Q: The target is the sulfurtransferase TusA homolog from Chromatiaceae.

Target sequence: MSIVNYDIAIDATGLACPLPLLRIRKALAILEEGQVLYATATDPDSLRDIQAFSRITKNDLLESYEKESKYHFIIRKGTRTK

Starting minibinder sequence: HPKSPAELRVDIRALLAEIRRLPQPVGAEFWSGLYEDLIANGGSRLELRDLARMIAKFVRAARAAQ

Predicted structure:
């Protein structure tokens, strides 16, 4: 498990779609390019959903893993270029 | 067989309209905002497909809760 230092952490455990994505979007909105978000969730669909969300919003999902009955995500704020 | 970007945009707009007709249209602004951002940034077929799948799943779950 390779965990980098992060700038913001959010807890989306116990939440159902789309609430985890909404929280991630809000956190990413306040980060600057290159800054890192750490997120946790419990909805098993989060693995696919957060991967797709990151791609759609042009952010980098650097790492995802399951530990202690939670899904963990490391997301780096990307460039919002066209 | 695979849907084109234009067909996917039609599907997404229909899904967004379904959300607005729910008794409690929770998430309508989130999903429509995500769609508008995607379109503004060139929306590839794969990205549109993924978005349509996510919204369709949300609509199914919201209707089942009725």
């Amino acid at each position: 498990m390779s965990i980098v230092n992060y700038d913001i952490a959010i807890d989306a455990t116990g939440l159902a779609c789309p609430l985890p994505l909404l929280r991630i979007r809000k956190a990413l909105a306040i980060l600057e390019e290159g800054q890192v978000l750490y997120a946790t969730a419990t909805d098993p669909d989060s693995l696919r959903d957060i991967q797709a969300f990151s791609r759609i919003t042009k952010n980098d999902l650097l790492e995802s893993y399951e530990k202690e009955s939670k899904y963990h995500f490391i997301i780096r704020k990307g460039t919002r270029t066209k | 067989h695979p849907k084109s970007p234009a067909e996917l945009r039609v599907d997404i707009r229909a899904l967004l309209a379904e959300i607005r007709r729910l008794p409690q249209p929770v998430g309508a602004e989130f999903w429509s905002g995500l769609y508008e951002d995607l379109i503004a940034n060139g929306g590839s077929r794969l990205e549109l497909r993924d978005l349509a799948r996510m919204i369709a799943k949300f609509v199914r779950a919201a209707r089942a809760a009725q």

A: All structures here are computed models of the binder with its target, and the binding outcomes are predicted from them, not measured.

Q: What happens when the first trial makes E47D and A61K in the binder?

A: The pair is predicted to bind better and becomes the running best. In binder helix 3, Glu47 forms a salt bridge with target Lys58; the shorter Asp47 pairs with target Arg55 instead and still rests against target Ile56. Ala61 has no steady contact, whereas Lys61 reaches the target's acidic Asp45. Elsewhere, binder Asn41 gains a hydrogen bond to the backbone of target Ile56 and contact with target Lys58, and binder Leu46 settles against target Arg55. Better charge pairing is a plausible cause, but neither substitution can be credited alone.

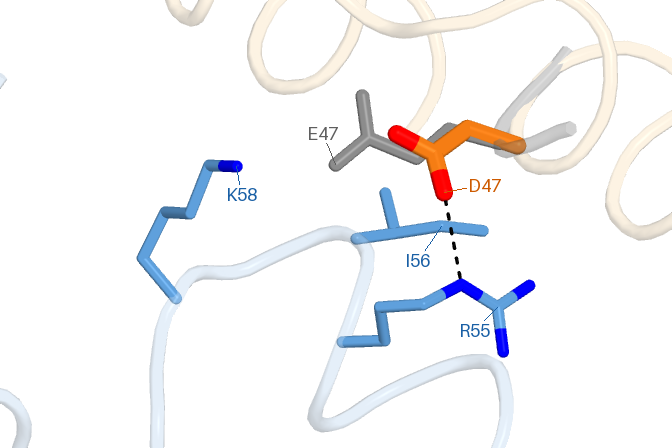
E47D beside target Arg55, Ile56 and Lys58, with the old side chain in gray, the new one in orange and target residues in blue. Throughout, dashed lines are the polar contacts of just the one model drawn; only those that persist from model to model count as bonds in the text.

Q: With those two carried forward, what does L46E do?

A: It comes out level in the prediction and is not kept. Leu46, in binder helix 3, lies against target Arg55, while Glu46 only grazes that residue despite its complementary charge.

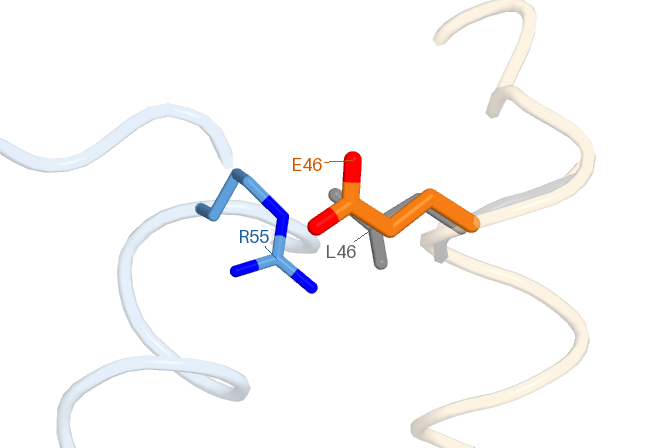
L46E beside target Arg55.

Q: How about R53N, further along that helix?

A: Predicted binding is about the same, so Arg53 stays. This binder arginine forms a salt bridge with target Asp49 but also presses against the like-charged target Arg48. Asn53 makes no steady contact, binder Leu34 loses target Ile56, and binder Asn41 lets go of target Ile56 and Lys58. Relief from repulsion may offset these losses.

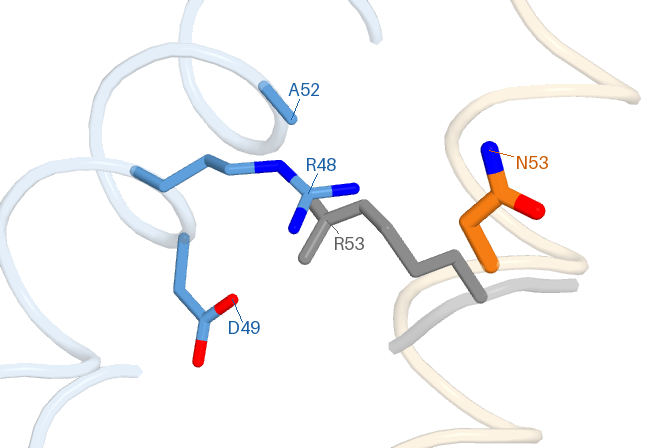
R53N with target Arg48, Asp49 and Ala52.

Q: And R53H together with F58H?

A: That variant is predicted to bind far worse and is dropped. In the running best, binder Arg53 meets target Arg48 and Asp49, and binder Phe58, also in helix 3, sits on target Pro18. The variant cannot be placed reliably, so its contacts are unknown. Since position 53 tolerates asparagine, suspicion falls on swapping the nonpolar Phe58 ring for a smaller, more polar one, though the trial does not isolate that.

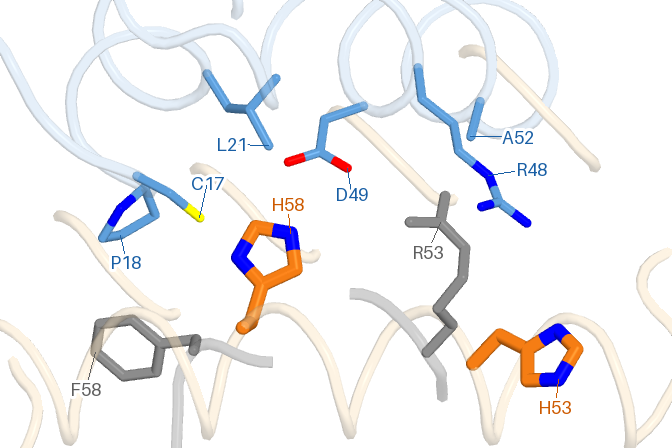
R53H and F58H laid onto the earlier design's pose, with target Cys17, Pro18, Leu21, Arg48, Asp49 and Ala52.

Q: What does L38A do in binder helix 2?

A: It comes out ahead in the prediction and joins the running best. Leu38 packs against target Ile56, which the small Ala38 hardly reaches. The contacts do not explain the gain, although a smaller side chain might ease crowding there.

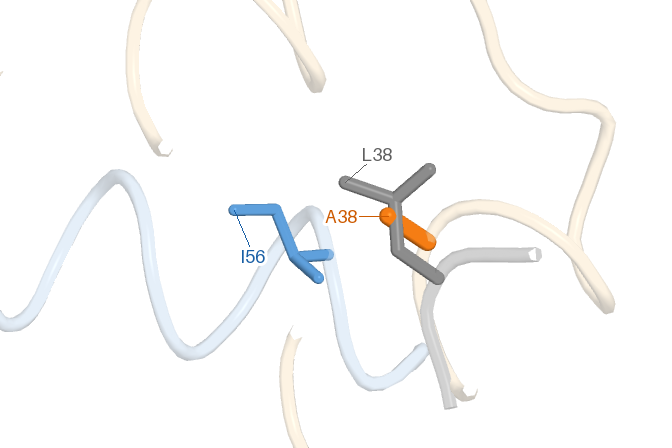
L38A beside target Ile56.

Q: What about K57R in binder helix 3?

A: The design is predicted to bind better, and Arg57 is carried forward. Like the lysine, it lies against target Asp45 and forms salt bridges with target Asp45 and Asp49. It also comes near the positive target Arg48, which binder Arg53 no longer touches. Arginine's broad guanidinium group may span the aspartates better than lysine's single amine.

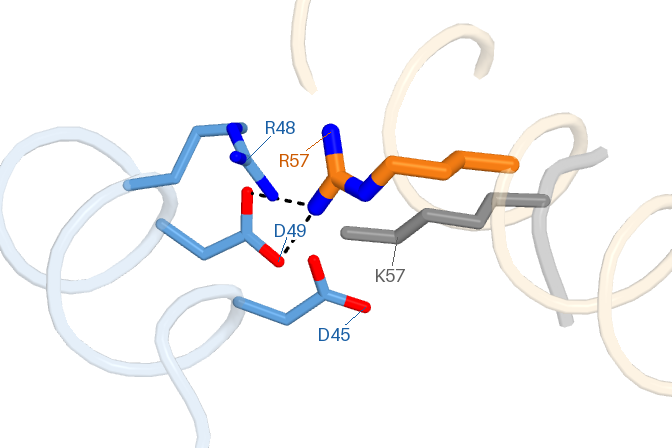
K57R with target Asp45, Arg48 and Asp49.

Q: How does a trial of D37F with R57Y fare?

A: It falls far behind in the prediction, and neither is kept. In binder helix 2, Asp37 pairs with target Arg25; Phe37 instead leans on target Thr57 and Lys82. Binder Tyr57 touches and hydrogen-bonds to target Asp45 but cannot replace the arginine's salt bridges. Binder Lys61 also loses its salt bridge, and binder Asn41 its backbone hydrogen bond. Lost charge pairing probably matters, but the cost cannot be divided between the substitutions.

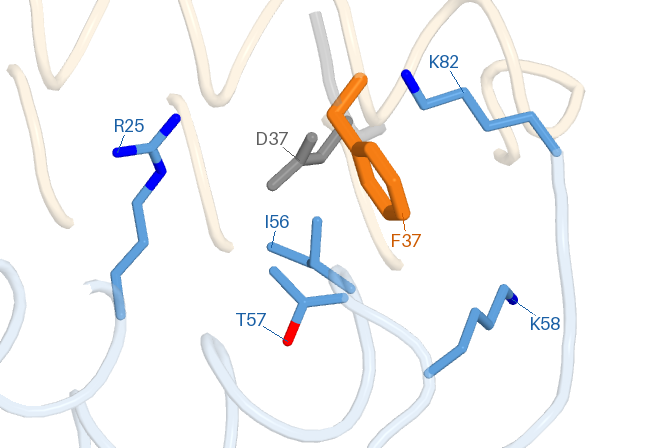
D37F with target Arg25, Ile56, Thr57, Lys58 and Lys82.

Q: And D37G with A38E?

A: Predicted binding is far worse, so the running best stands. Binder Gly37 has no side chain to pair with target Arg25, and Glu38, like the alanine, only brushes target Ile56. Binder Asn41 loses its hold on target Ile56 and Lys58. The missing salt bridge is again a suspect, though glycine can also loosen a helix, and a charge may sit poorly beside isoleucine.

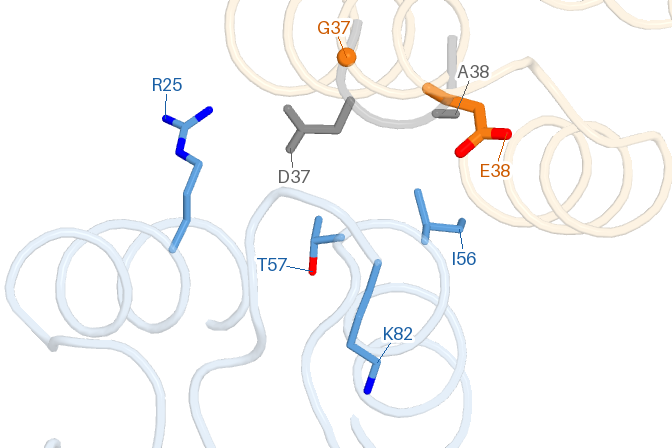
D37G and A38E with target Arg25, Ile56, Thr57 and Lys82.

Q: What does L46E do now that the binder carries Ala38 and Arg57?

A: The prediction is essentially unchanged, and Leu46 stays. This time Glu46 keeps the leucine's packing against target Arg55 and adds a salt bridge to it. Water competes for charged groups, which may be why the extra pairing brings no clear benefit.

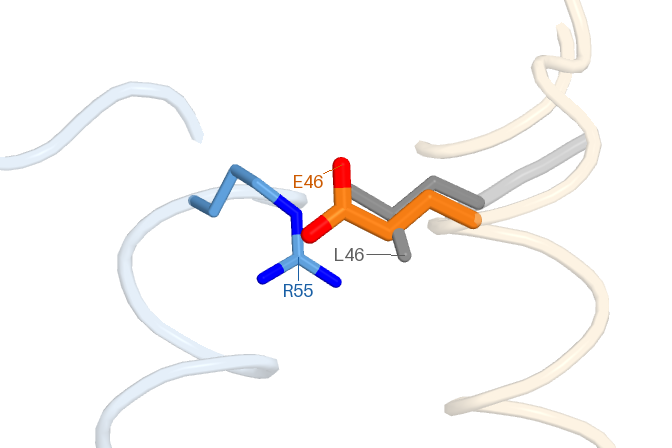
L46E beside target Arg55.

Q: Suppose L46E is combined with A28L?

A: The two designs come out even in the prediction, so neither substitution is adopted. Binder Glu46 again lies against target Arg55 and pairs with its charge. Position 28, in binder helix 2, has no steady target contact as alanine or leucine.

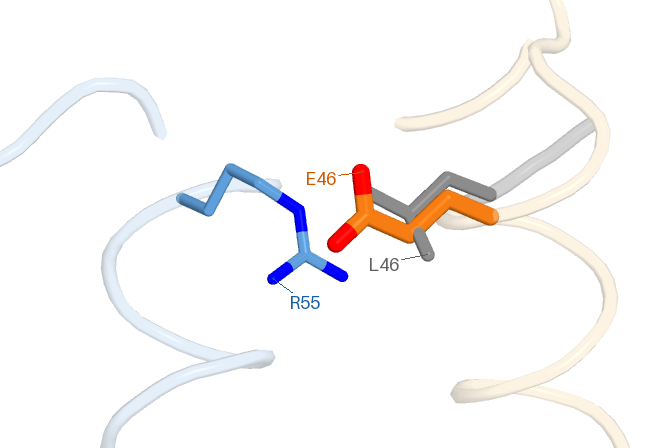
L46E, from the trial with A28L, beside target Arg55.

Q: And L46E with A56E?

A: This too is predicted to bind about as well as the running best, which stays. Binder Glu46 makes the same contacts with target Arg55. In binder helix 3, neither Ala56 nor Glu56 engages the target, so the added charge has no partner there.

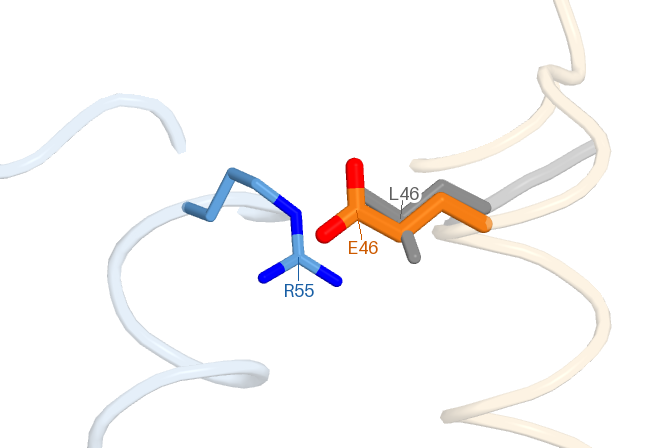
L46E, from the trial with A56E, beside target Arg55.

Q: What follows from F30Y and M54E together?

A: They come out far behind in the prediction and are discarded. Phe30, in binder helix 2, nestles among target Pro18, Leu21, Leu22, Arg25 and Phe53; Tyr30 keeps all but Arg25. In binder helix 3, Met54 rests on target Asp49, whereas Glu54 brings a like charge close to it, while pairing with target Arg48 and touching target Ala52.

Binder Val26 picks up target Leu19, and binder Glu29 picks up target Leu22 and Lys26. However, binder Trp31 loses target Cys17, and binder Leu46 and Asp47 lose target Arg55. A hydroxyl in a nonpolar patch, repulsion between acids, or both could be responsible.

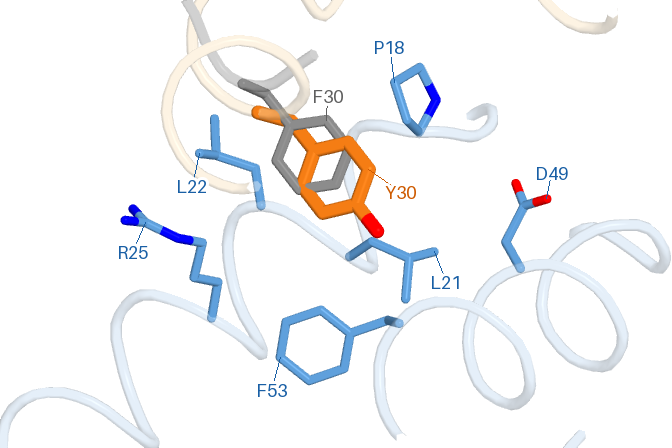
F30Y with target Pro18, Leu21, Leu22, Arg25, Asp49 and Phe53.

Q: What about G33L with D47T?

A: The pair is predicted to bind far worse and is not kept. Gly33, in binder helix 2, just skims target Arg25, and Leu33 finds no steady contact. Binder Thr47 gives up the aspartate's salt bridge with target Arg55 and its packing against target Ile56. The binder shifts position, and its Leu46 also leaves target Arg55. Either added bulk at 33 or lost charge at 47 could drive the move.

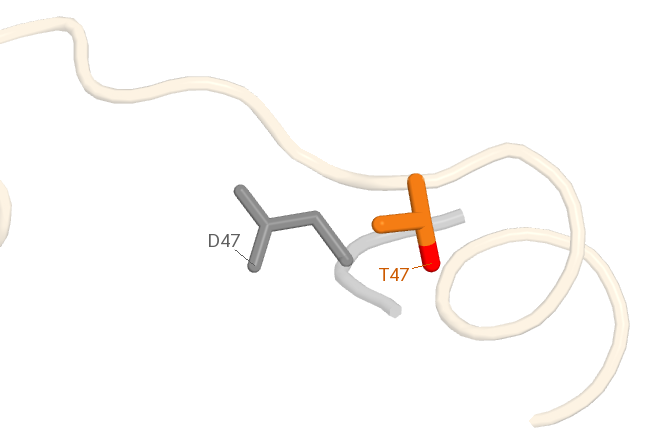
D47T with the old binder laid onto the new pose, and no target residue near enough to be drawn.

Q: How does F30W do on its own?

A: It comes out behind in the prediction, so Phe30 remains. Binder Trp30 still meets target Leu21, Leu22 and Arg25 but loses target Pro18 and Phe53, and the binder's neighboring Trp31 loses target Cys17. The larger ring seems to fit this patch less well.

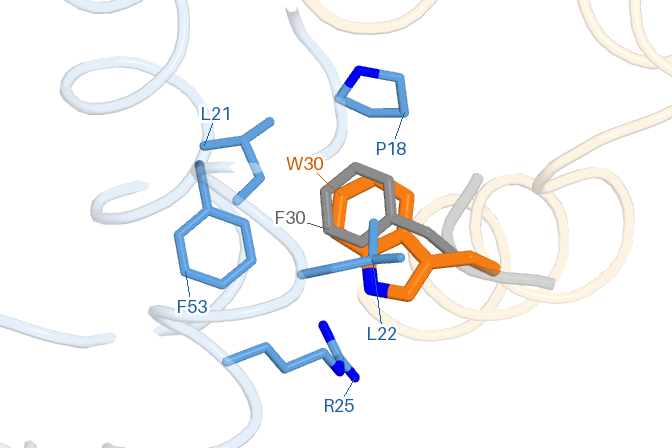
F30W with target Pro18, Leu21, Leu22, Arg25 and Phe53.

Q: And L46N?

A: Predicted binding hardly moves, and the leucine stays. Binder Asn46 makes only glancing contact with target Arg55, where Leu46 packs against it. Together with the glutamate trials, this suggests that the contact contributes little.

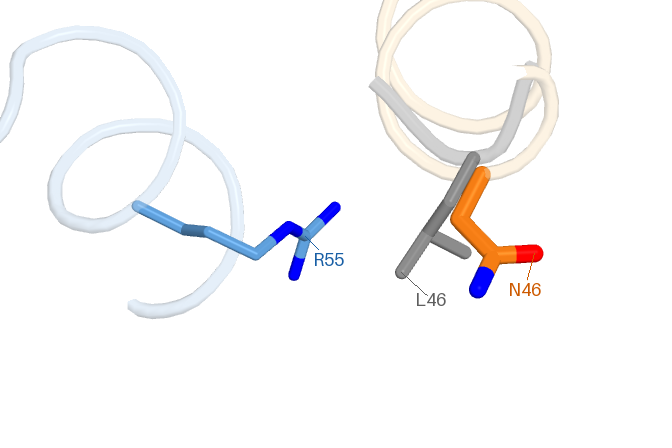
L46N beside target Arg55.

Q: What does N41Q do in binder helix 2?

A: It is level with the running best in the prediction and is not adopted. The longer Gln41 still touches target Lys58 but loses the asparagine's hydrogen bond to the backbone of target Ile56, so that bond appears dispensable.

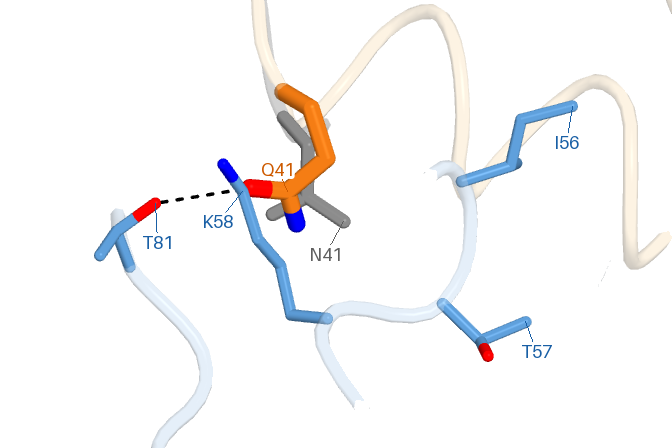
N41Q with target Ile56, Thr57, Lys58 and Thr81.

Q: Which design is best overall?

A: The one carrying E47D, A61K, L38A and K57R. It is predicted to bind far better than the start, and its interface is modeled with confidence.

Final sequence: HPKSPAELRVDIRALLAEIRRLPQPVGAEFWSGLYEDAIANGGSRLDLRDLARMIARFVRKARAAQ

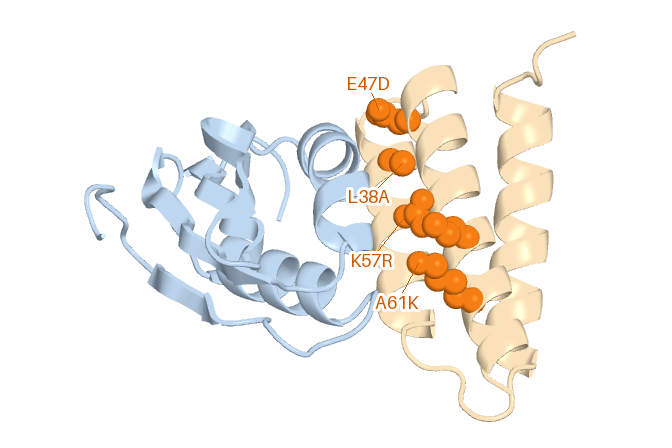
The whole final complex, with the target in pale blue, the binder in pale orange and the side chains that differ from the start as orange spheres.

Q: What does this target want from a binder?

A: The predictions favor nonpolar packing flanked by matched charges. Binder Phe30, Trp31 and Phe58 cover the target patch around Cys17 and Pro18, with phenylalanine preferred to tryptophan at 30. Binder Leu34 lies on target Phe53 and Ile56, while nearby position 38 does better with alanine than leucine.

Around that core, they favor acidic binder residues facing the target's arginines: Asp37 for Arg25, and Asp47 and Asp50 for Arg55. Basic binder residues suit the target's aspartates: Arg57, in preference to lysine, for Asp45 and Asp49, and Lys61 for Asp45. Binder positions 41, 46 and 53 tolerate the single substitutions tried, while the roles of 31, 34 and 50 rest on modeled contacts alone.

The predictions disfavor designs that remove the binder's charge at 37, 47 or 57, put more polar side chains at 30, 38, 54 or 58, or add bulk at 33. Those warnings come from paired substitutions, so each is firmer for the pair than for either position alone.